Side-chain replacements in a minibinder against a bacterial histidine triad protein

The site on this bacterial histidine triad (HIT) family protein poses a problem of mixed chemistry. Much of it lies on loops, where nonpolar side chains sit among amides, charges and exposed backbone, so a binder has to cover the greasy groups without stranding the polar ones. All structures and binding changes described here are computed predictions rather than observations.

Target sequence: MENCLFCKIISGEIPSQKVYENEYVYAFRDINPQAPVHVLVIPKKHVSSLDDTAGSTDTELAECLRAIRVIAAHENLAGGYRVVSNCGDDACQSVHHLHFHILGGRKMAEQMA

Starting minibinder, 83 residues: GERKRELLKELEELYEEAKEKYPDDFEQNEEQLESTVKDYTAEDLAEKSLKIGKKFMEDDYDDAYAFKYILAPAIYALKKELQ

A model of the two together, with the target as the first chain:
Amino acid sequence: MENCLFCKIISGEIPSQKVYENEYVYAFRDINPQAPVHVLVIPKKHVSSLDDTAGSTDTELAECLRAIRVIAAHENLAGGYRVVSNCGDDACQSVHHLHFHILGGRKMAEQMA
Amino acid sequence: GERKRELLKELEELYEEAKEKYPDDFEQNEEQLESTVKDYTAEDLAEKSLKIGKKFMEDDYDDAYAFKYILAPAIYALKKELQ
């Protein structure tokens, strides 16, 4: 996608701190971390959000979720972590490429929002 | 050099334009940026980042996070080389 930040990160046009990569998934550290561990997990195929029925397949979604577990282990999050995916303006989704936040490395507040 | 200083000036102008347009916190952790750019040639990164940032601005891309991600590493890399 010509104006997608995350597609440019996947291609290497824009640098990132890569954490994990396989055939379907790219994962990198958020430049504005909100927890000691803040990693973004994205499908390599451009899918705009969870609502994108034309772009997403079971494979892309499943591989992103499977990668989260692997990444959490590598980041030493055995005590737990929170996964967030924002969809739409009310959720403050700013980059329109499906992404899952992994937040961890400290005790999280029980209040979700 | 002269080219690096010109690129830095342009990148900082674009960064300030983005900050004025989008009132988000653009503060950066320099250690985090160092790890991001350590394997890149600063001038080449700056050339690419400037081109991409100008295109996003021309298209009225409405996201301060994107501009920060595009521009901050290049600015950091150039400043480090020009210090």

In the starting complex, binder helix 2 lies along target P15 to Q17 and P33, and helix 3 meets target N3, K8, I14 and P15. The following loop and helix 4 cover target L5, I9, F28 and I31. Target residues are always labelled as such; all others belong to the binder. Each mutant is made from, and compared with, the best design so far.

If G1S is introduced, predicted binding stays about the same. Neither glycine nor serine at the amino terminus makes lasting contact with the target, and the starting design is retained.

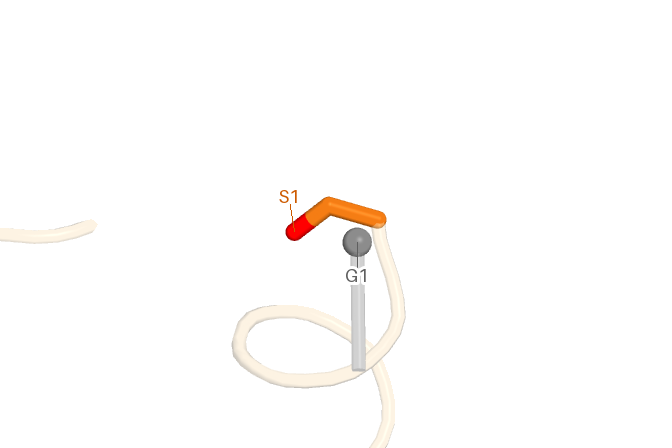
G1S, with no target residue near enough to draw; close-ups show the old side chain in gray, the new one in orange and target residues in blue. The close-ups each come from a single predicted structure, whose polar contacts are dashed; only those that persist from model to model count as bonds in the text.

It would seem that Q28F leaves predicted affinity higher. The loop glutamine only grazes target I31 and N32, and phenylalanine finds no stable contact, although nearby F26 now rests against target N32. The benefit may be indirect, through the shape of the loop. Q28F is carried forward.

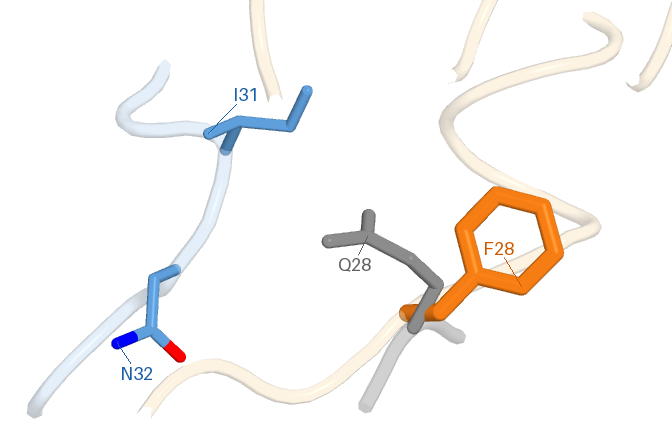
Q28F with target I31 and N32.

Owing to F56L, the modelled complex weakens greatly. F56, in helix 3, lies against target N3 and K8, whereas leucine engages neither. The hydrogen bond from D63 to target S94 also goes, while I52 gains contact with target E13. Leucine is hydrophobic too, so the reach or flat face of the ring probably matters.

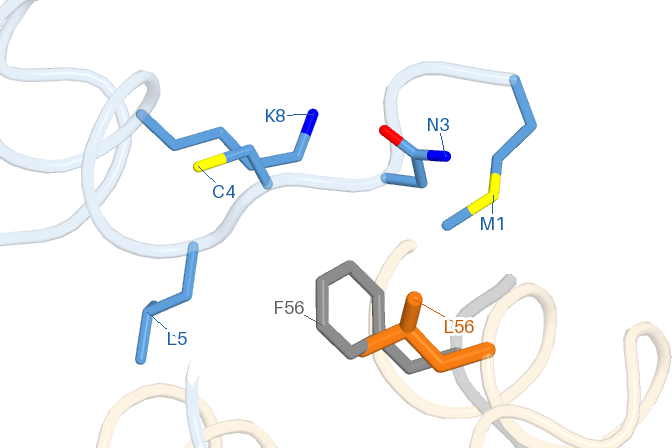
F56L with target N3, L5 and K8.

With Q32K in the binder, binding is expected to change little. Q32, in helix 2, hydrogen bonds to the backbone of target D30, while lysine merely brushes target Q17. That bond appears dispensable, but the replacement brings no gain and is not kept.

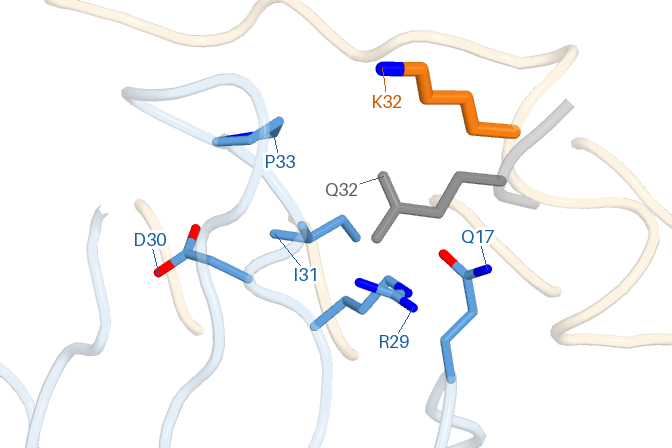
Q32K with target Q17, D30 and P33.

Q32E/T36D/Y65F appears to leave computed affinity lower. Positions 32 and 65 both lose their hydrogen bonds to target D30, and the ring at loop position 65 moves to target N32. In helix 2, position 36 trades target P15 for target Q17. New carboxylates in the region of acidic target D30 may be unfavorable, but no single replacement can be blamed.

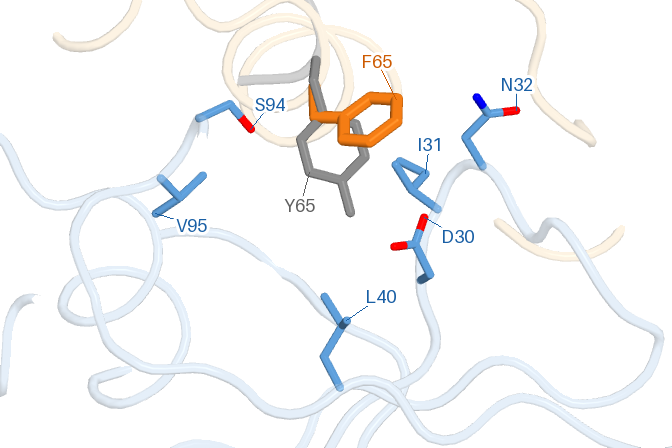
Y65F with target D30, I31 and N32.

After Y69F, the modelled complex holds much as before. In helix 4, either ring nestles among target L5, I9, F28 and I31. The tyrosine hydrogen bond to the backbone of target I31 is lost, while S35 gains one to target Q17. The ring seems to matter more than its hydroxyl. Tyrosine stays.

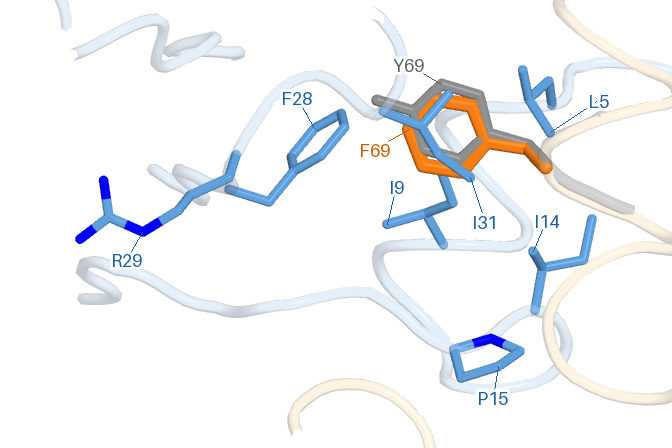
Y69F with target L5, I9, F28 and I31.

If A66L is introduced, binding is predicted to weaken. The helix 4 alanine just reaches target L5, yet the larger leucine makes no persistent contact. Y65 loses its hydrogen bond to target D30, which forms a salt bridge with K68 instead. The extra bulk may displace neighboring side chains.

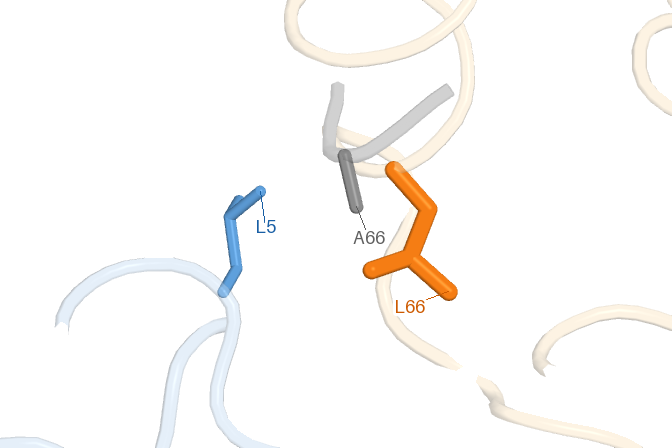
A66L with target L5.

Y40D would seem to lower predicted affinity. This loop tyrosine covers target P15 and hydrogen bonds to the backbone of target G12, and aspartate does neither. A short, charged side chain is probably a poor partner for the nonpolar proline ring.

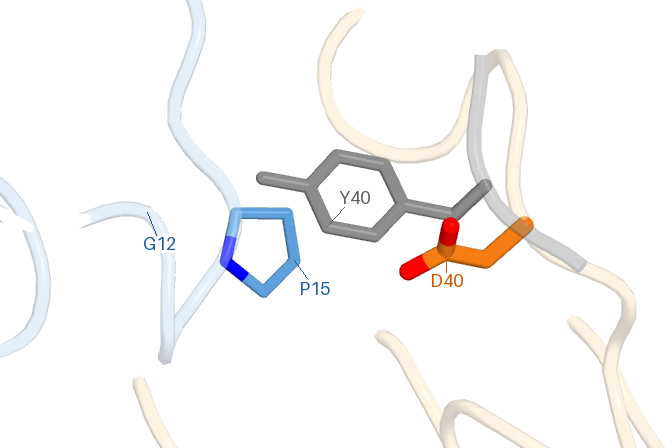
Y40D with target G12 and P15.

With Y40Q/K48R/F56H, the computed complex is about as strong as before. Q40 keeps contact with target P15 but lacks the bond to target G12. In helix 3, R48 hydrogen bonds to the backbone of target E13, a residue that lysine simply leaned on, and H56 bonds to the backbone of target N3. Histidine may preserve a useful flat ring, although gains and losses could cancel. These replacements are not kept.

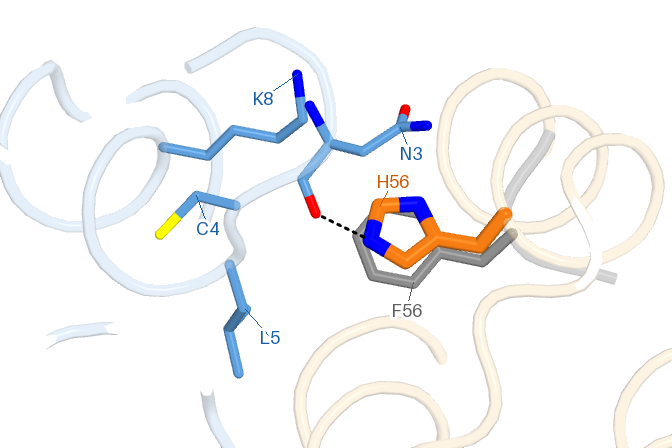
F56H with target N3, L5 and K8.

Introducing L33P/K55R/P73S is predicted to weaken binding severely. Beforehand, L33 touches target I31, K55 skims target N3 and P73 sits against target P15. The mutant cannot be placed reliably on the target, so its contacts are unknown. Proline lacks a backbone amide hydrogen and could disrupt helix 2, and serine removes nonpolar surface from helix 4, but these effects are not separated.

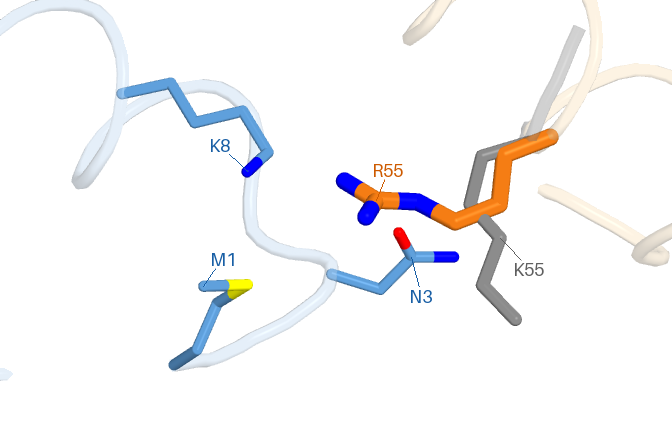
K55R, overlaid on the earlier design's pose, with target M1, N3 and K8.

It would seem that E2K leaves predicted affinity where it was. Neither residue at this helix 1 position engages the target, which may explain why charge reversal is tolerated. Glutamate stays.

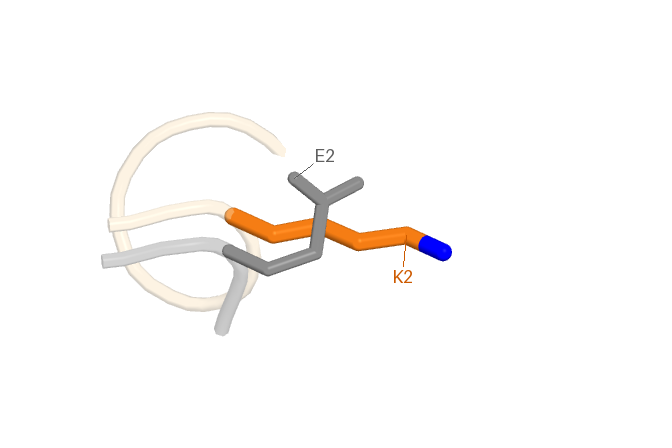
E2K, with no target residue near enough to draw.

Owing to F56E/D63G/I70P, the modelled complex becomes far weaker. E56 scarcely reaches target N3 and leaves target K8, and G63 lets go of target S94. P70 still meets target I14 but may distort helix 4. Losing the ring at 56 is a plausible contributor, given the result of F56L.

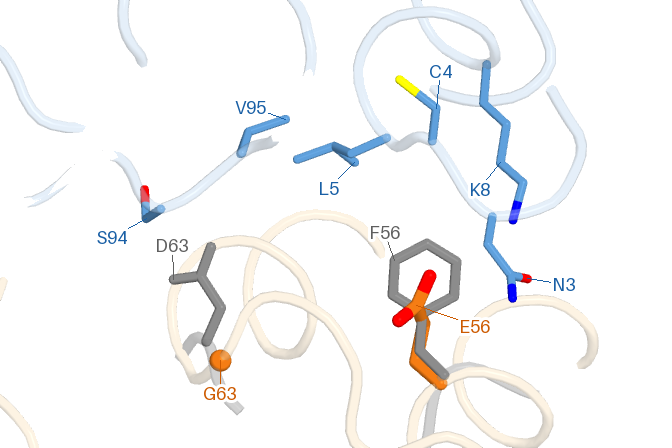
F56E and D63G with target N3, K8, S94 and V95.

If F26K is introduced, binding is expected to weaken. Lysine in this loop keeps only a trace of the ring's contact with target N32, which F28 takes over. Hydrogen bonds from Q32 to target D30 and from Y40 to target G12 disappear, and D63 switches from target S94 to the backbone of target V95. F26 may therefore help to seat the wider interface.

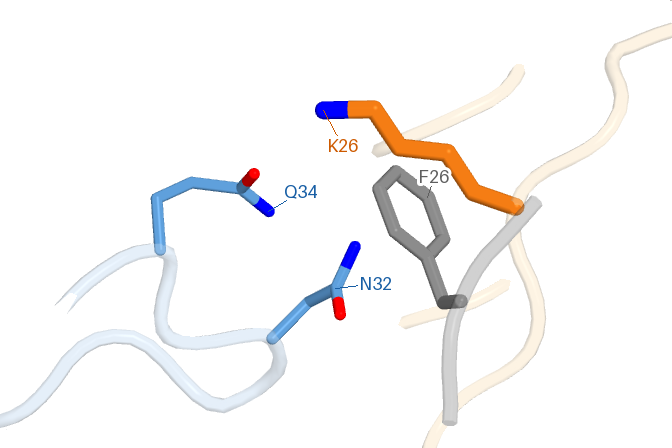
F26K with target N32 and Q34.

D63S appears to raise computed affinity. The loop aspartate hydrogen bonds to target S94, whereas serine only grazes it, so the contacts do not explain the gain. A small neutral side chain may cost less to remove from water than a carboxylate. D63S joins Q28F in the best design so far.

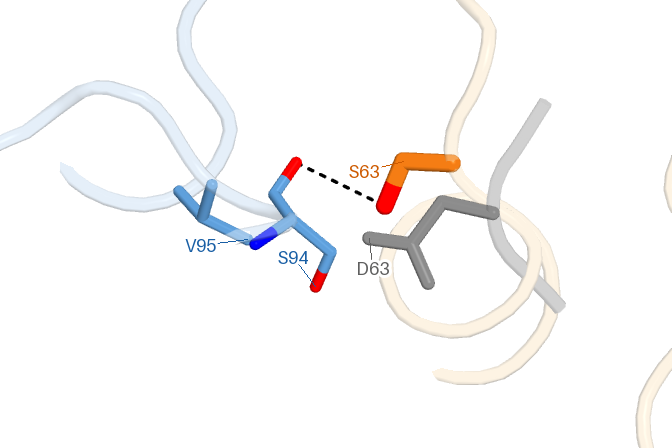
D63S with target S94 and V95.

As a result of L33Q/F56L/Y61E, the predicted complex weakens sharply. Position 33 remains in marginal contact with target I31, and loop position 61 loses its faint contacts with target N3, S94 and V95. Leucine at 56 again disengages, here from target N3, L5 and K8, and D59 loses its hydrogen bond to target N3. F56L alone causes a large loss in an earlier design and could suffice here.

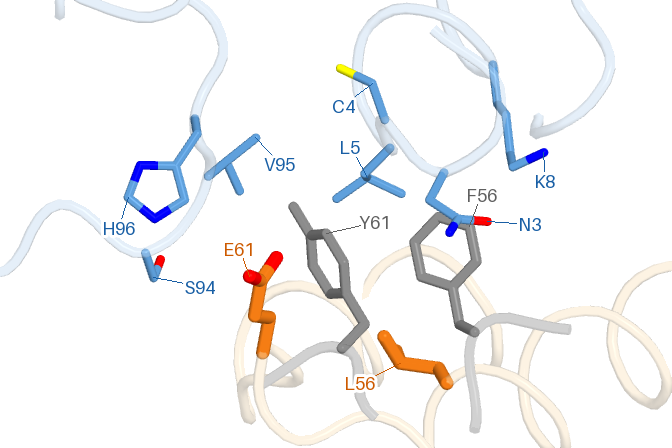
F56L and Y61E with target N3, L5, K8, S94 and V95.

If Q32I/S35N/K68D is introduced, predicted binding improves. I32 exchanges the hydrogen bond to target D30 for nonpolar contact with target P33, and N35 meets target Q17 more fully than serine does. D68, in helix 4, brushes target I31, where lysine had no lasting contact. Elsewhere, D25 bonds to target N32 and F26 reaches target I31, while Y65 leaves target L5 and D30. A closer fit of helix 2 may help, but the credit cannot be divided. All three replacements are carried forward.

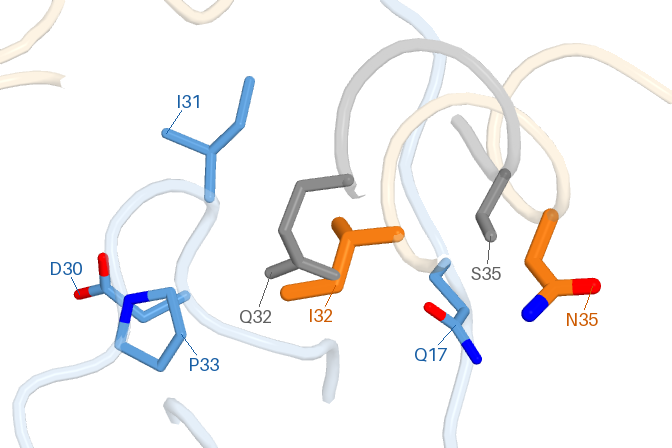
Q32I and S35N with target Q17, D30 and P33.

P73T would seem to leave modelled affinity much lower. The helix 4 proline spans target P15 and I31, whereas threonine hardly reaches the latter. Despite new contacts from F28 and N29, D25 loses its bond to target N32, F56 leaves target L5, and Y61 loses a hydrogen bond to that residue's backbone. The compact nonpolar ring probably helps to set how the whole binder sits.

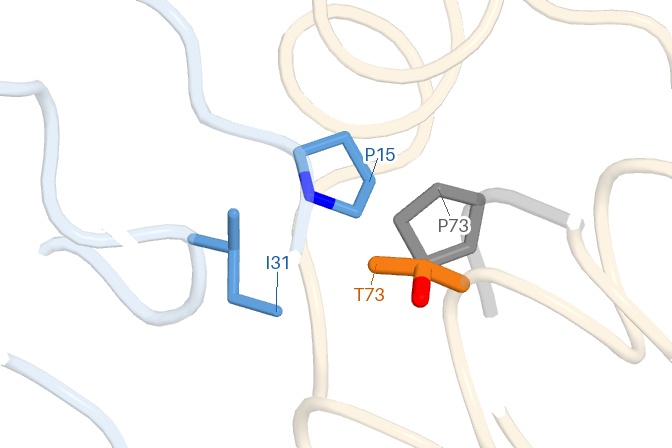
P73T with target P15 and I31.

After Y65F, the computed complex remains about as strong as before. The ring stays against target N32, and the lost hydrogen bond to that residue seems to count for little. Y65 has already left target D30 in this design, so the result does not settle the role of Y65F in the earlier triple mutant. Tyrosine is retained.

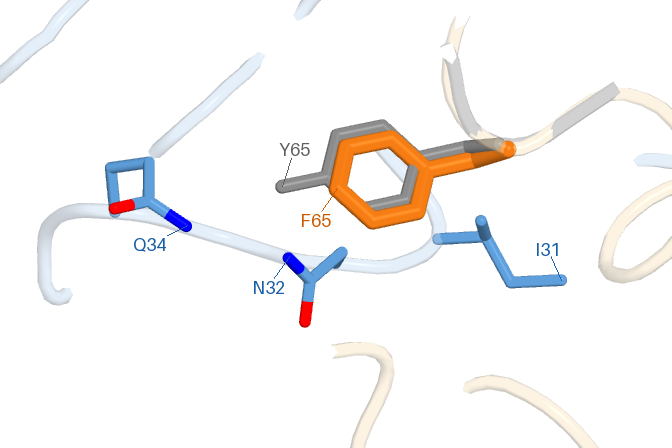
Y65F with target I31, N32 and Q34.

The best design overall carries Q28F/Q32I/S35N/D63S/K68D. It is predicted to bind far better than the starting design, and its interface is modelled with confidence.

Final sequence: GERKRELLKELEELYEEAKEKYPDDFEFNEEILENTVKDYTAEDLAEKSLKIGKKFMEDDYDSAYAFDYILAPAIYALKKELQ

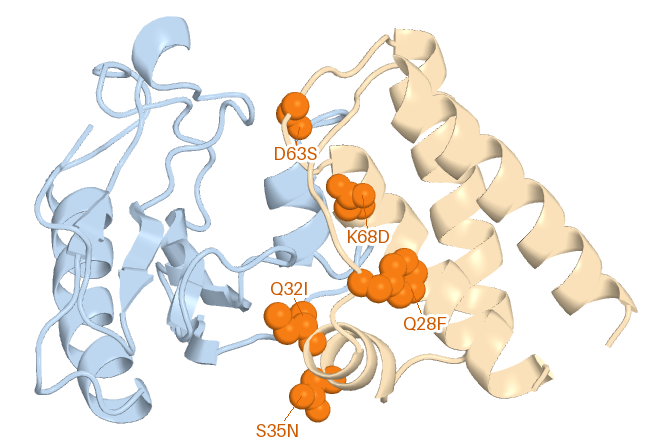
The final complex, with the target in pale blue, the binder in pale orange and side chains that differ from the start as orange spheres.

The predictions favor a binder that lays rings against this target. The clearest cases are F56 against target N3, L5 and K8, and the compact P73 across target P15 and I31, followed by F26 at target I31 and N32 and Y40 over target P15. Histidine at 56 and glutamine at 40 are tolerated, though tested only together and with K48R. Position 69, in the hydrophobic patch around target F28, and position 65, at target N32, accept either tyrosine or phenylalanine.

Predicted gains come with phenylalanine at 28, serine at 63 beside target S94, and the combination of isoleucine at 32, asparagine at 35 and aspartate at 68. Several individual hydrogen bonds appear expendable, so preserving close packing seems the better guide. The predictions disfavor leucine at 56, threonine at 73, the bulk of leucine in place of A66, and charged replacements for the rings at 26 and 40.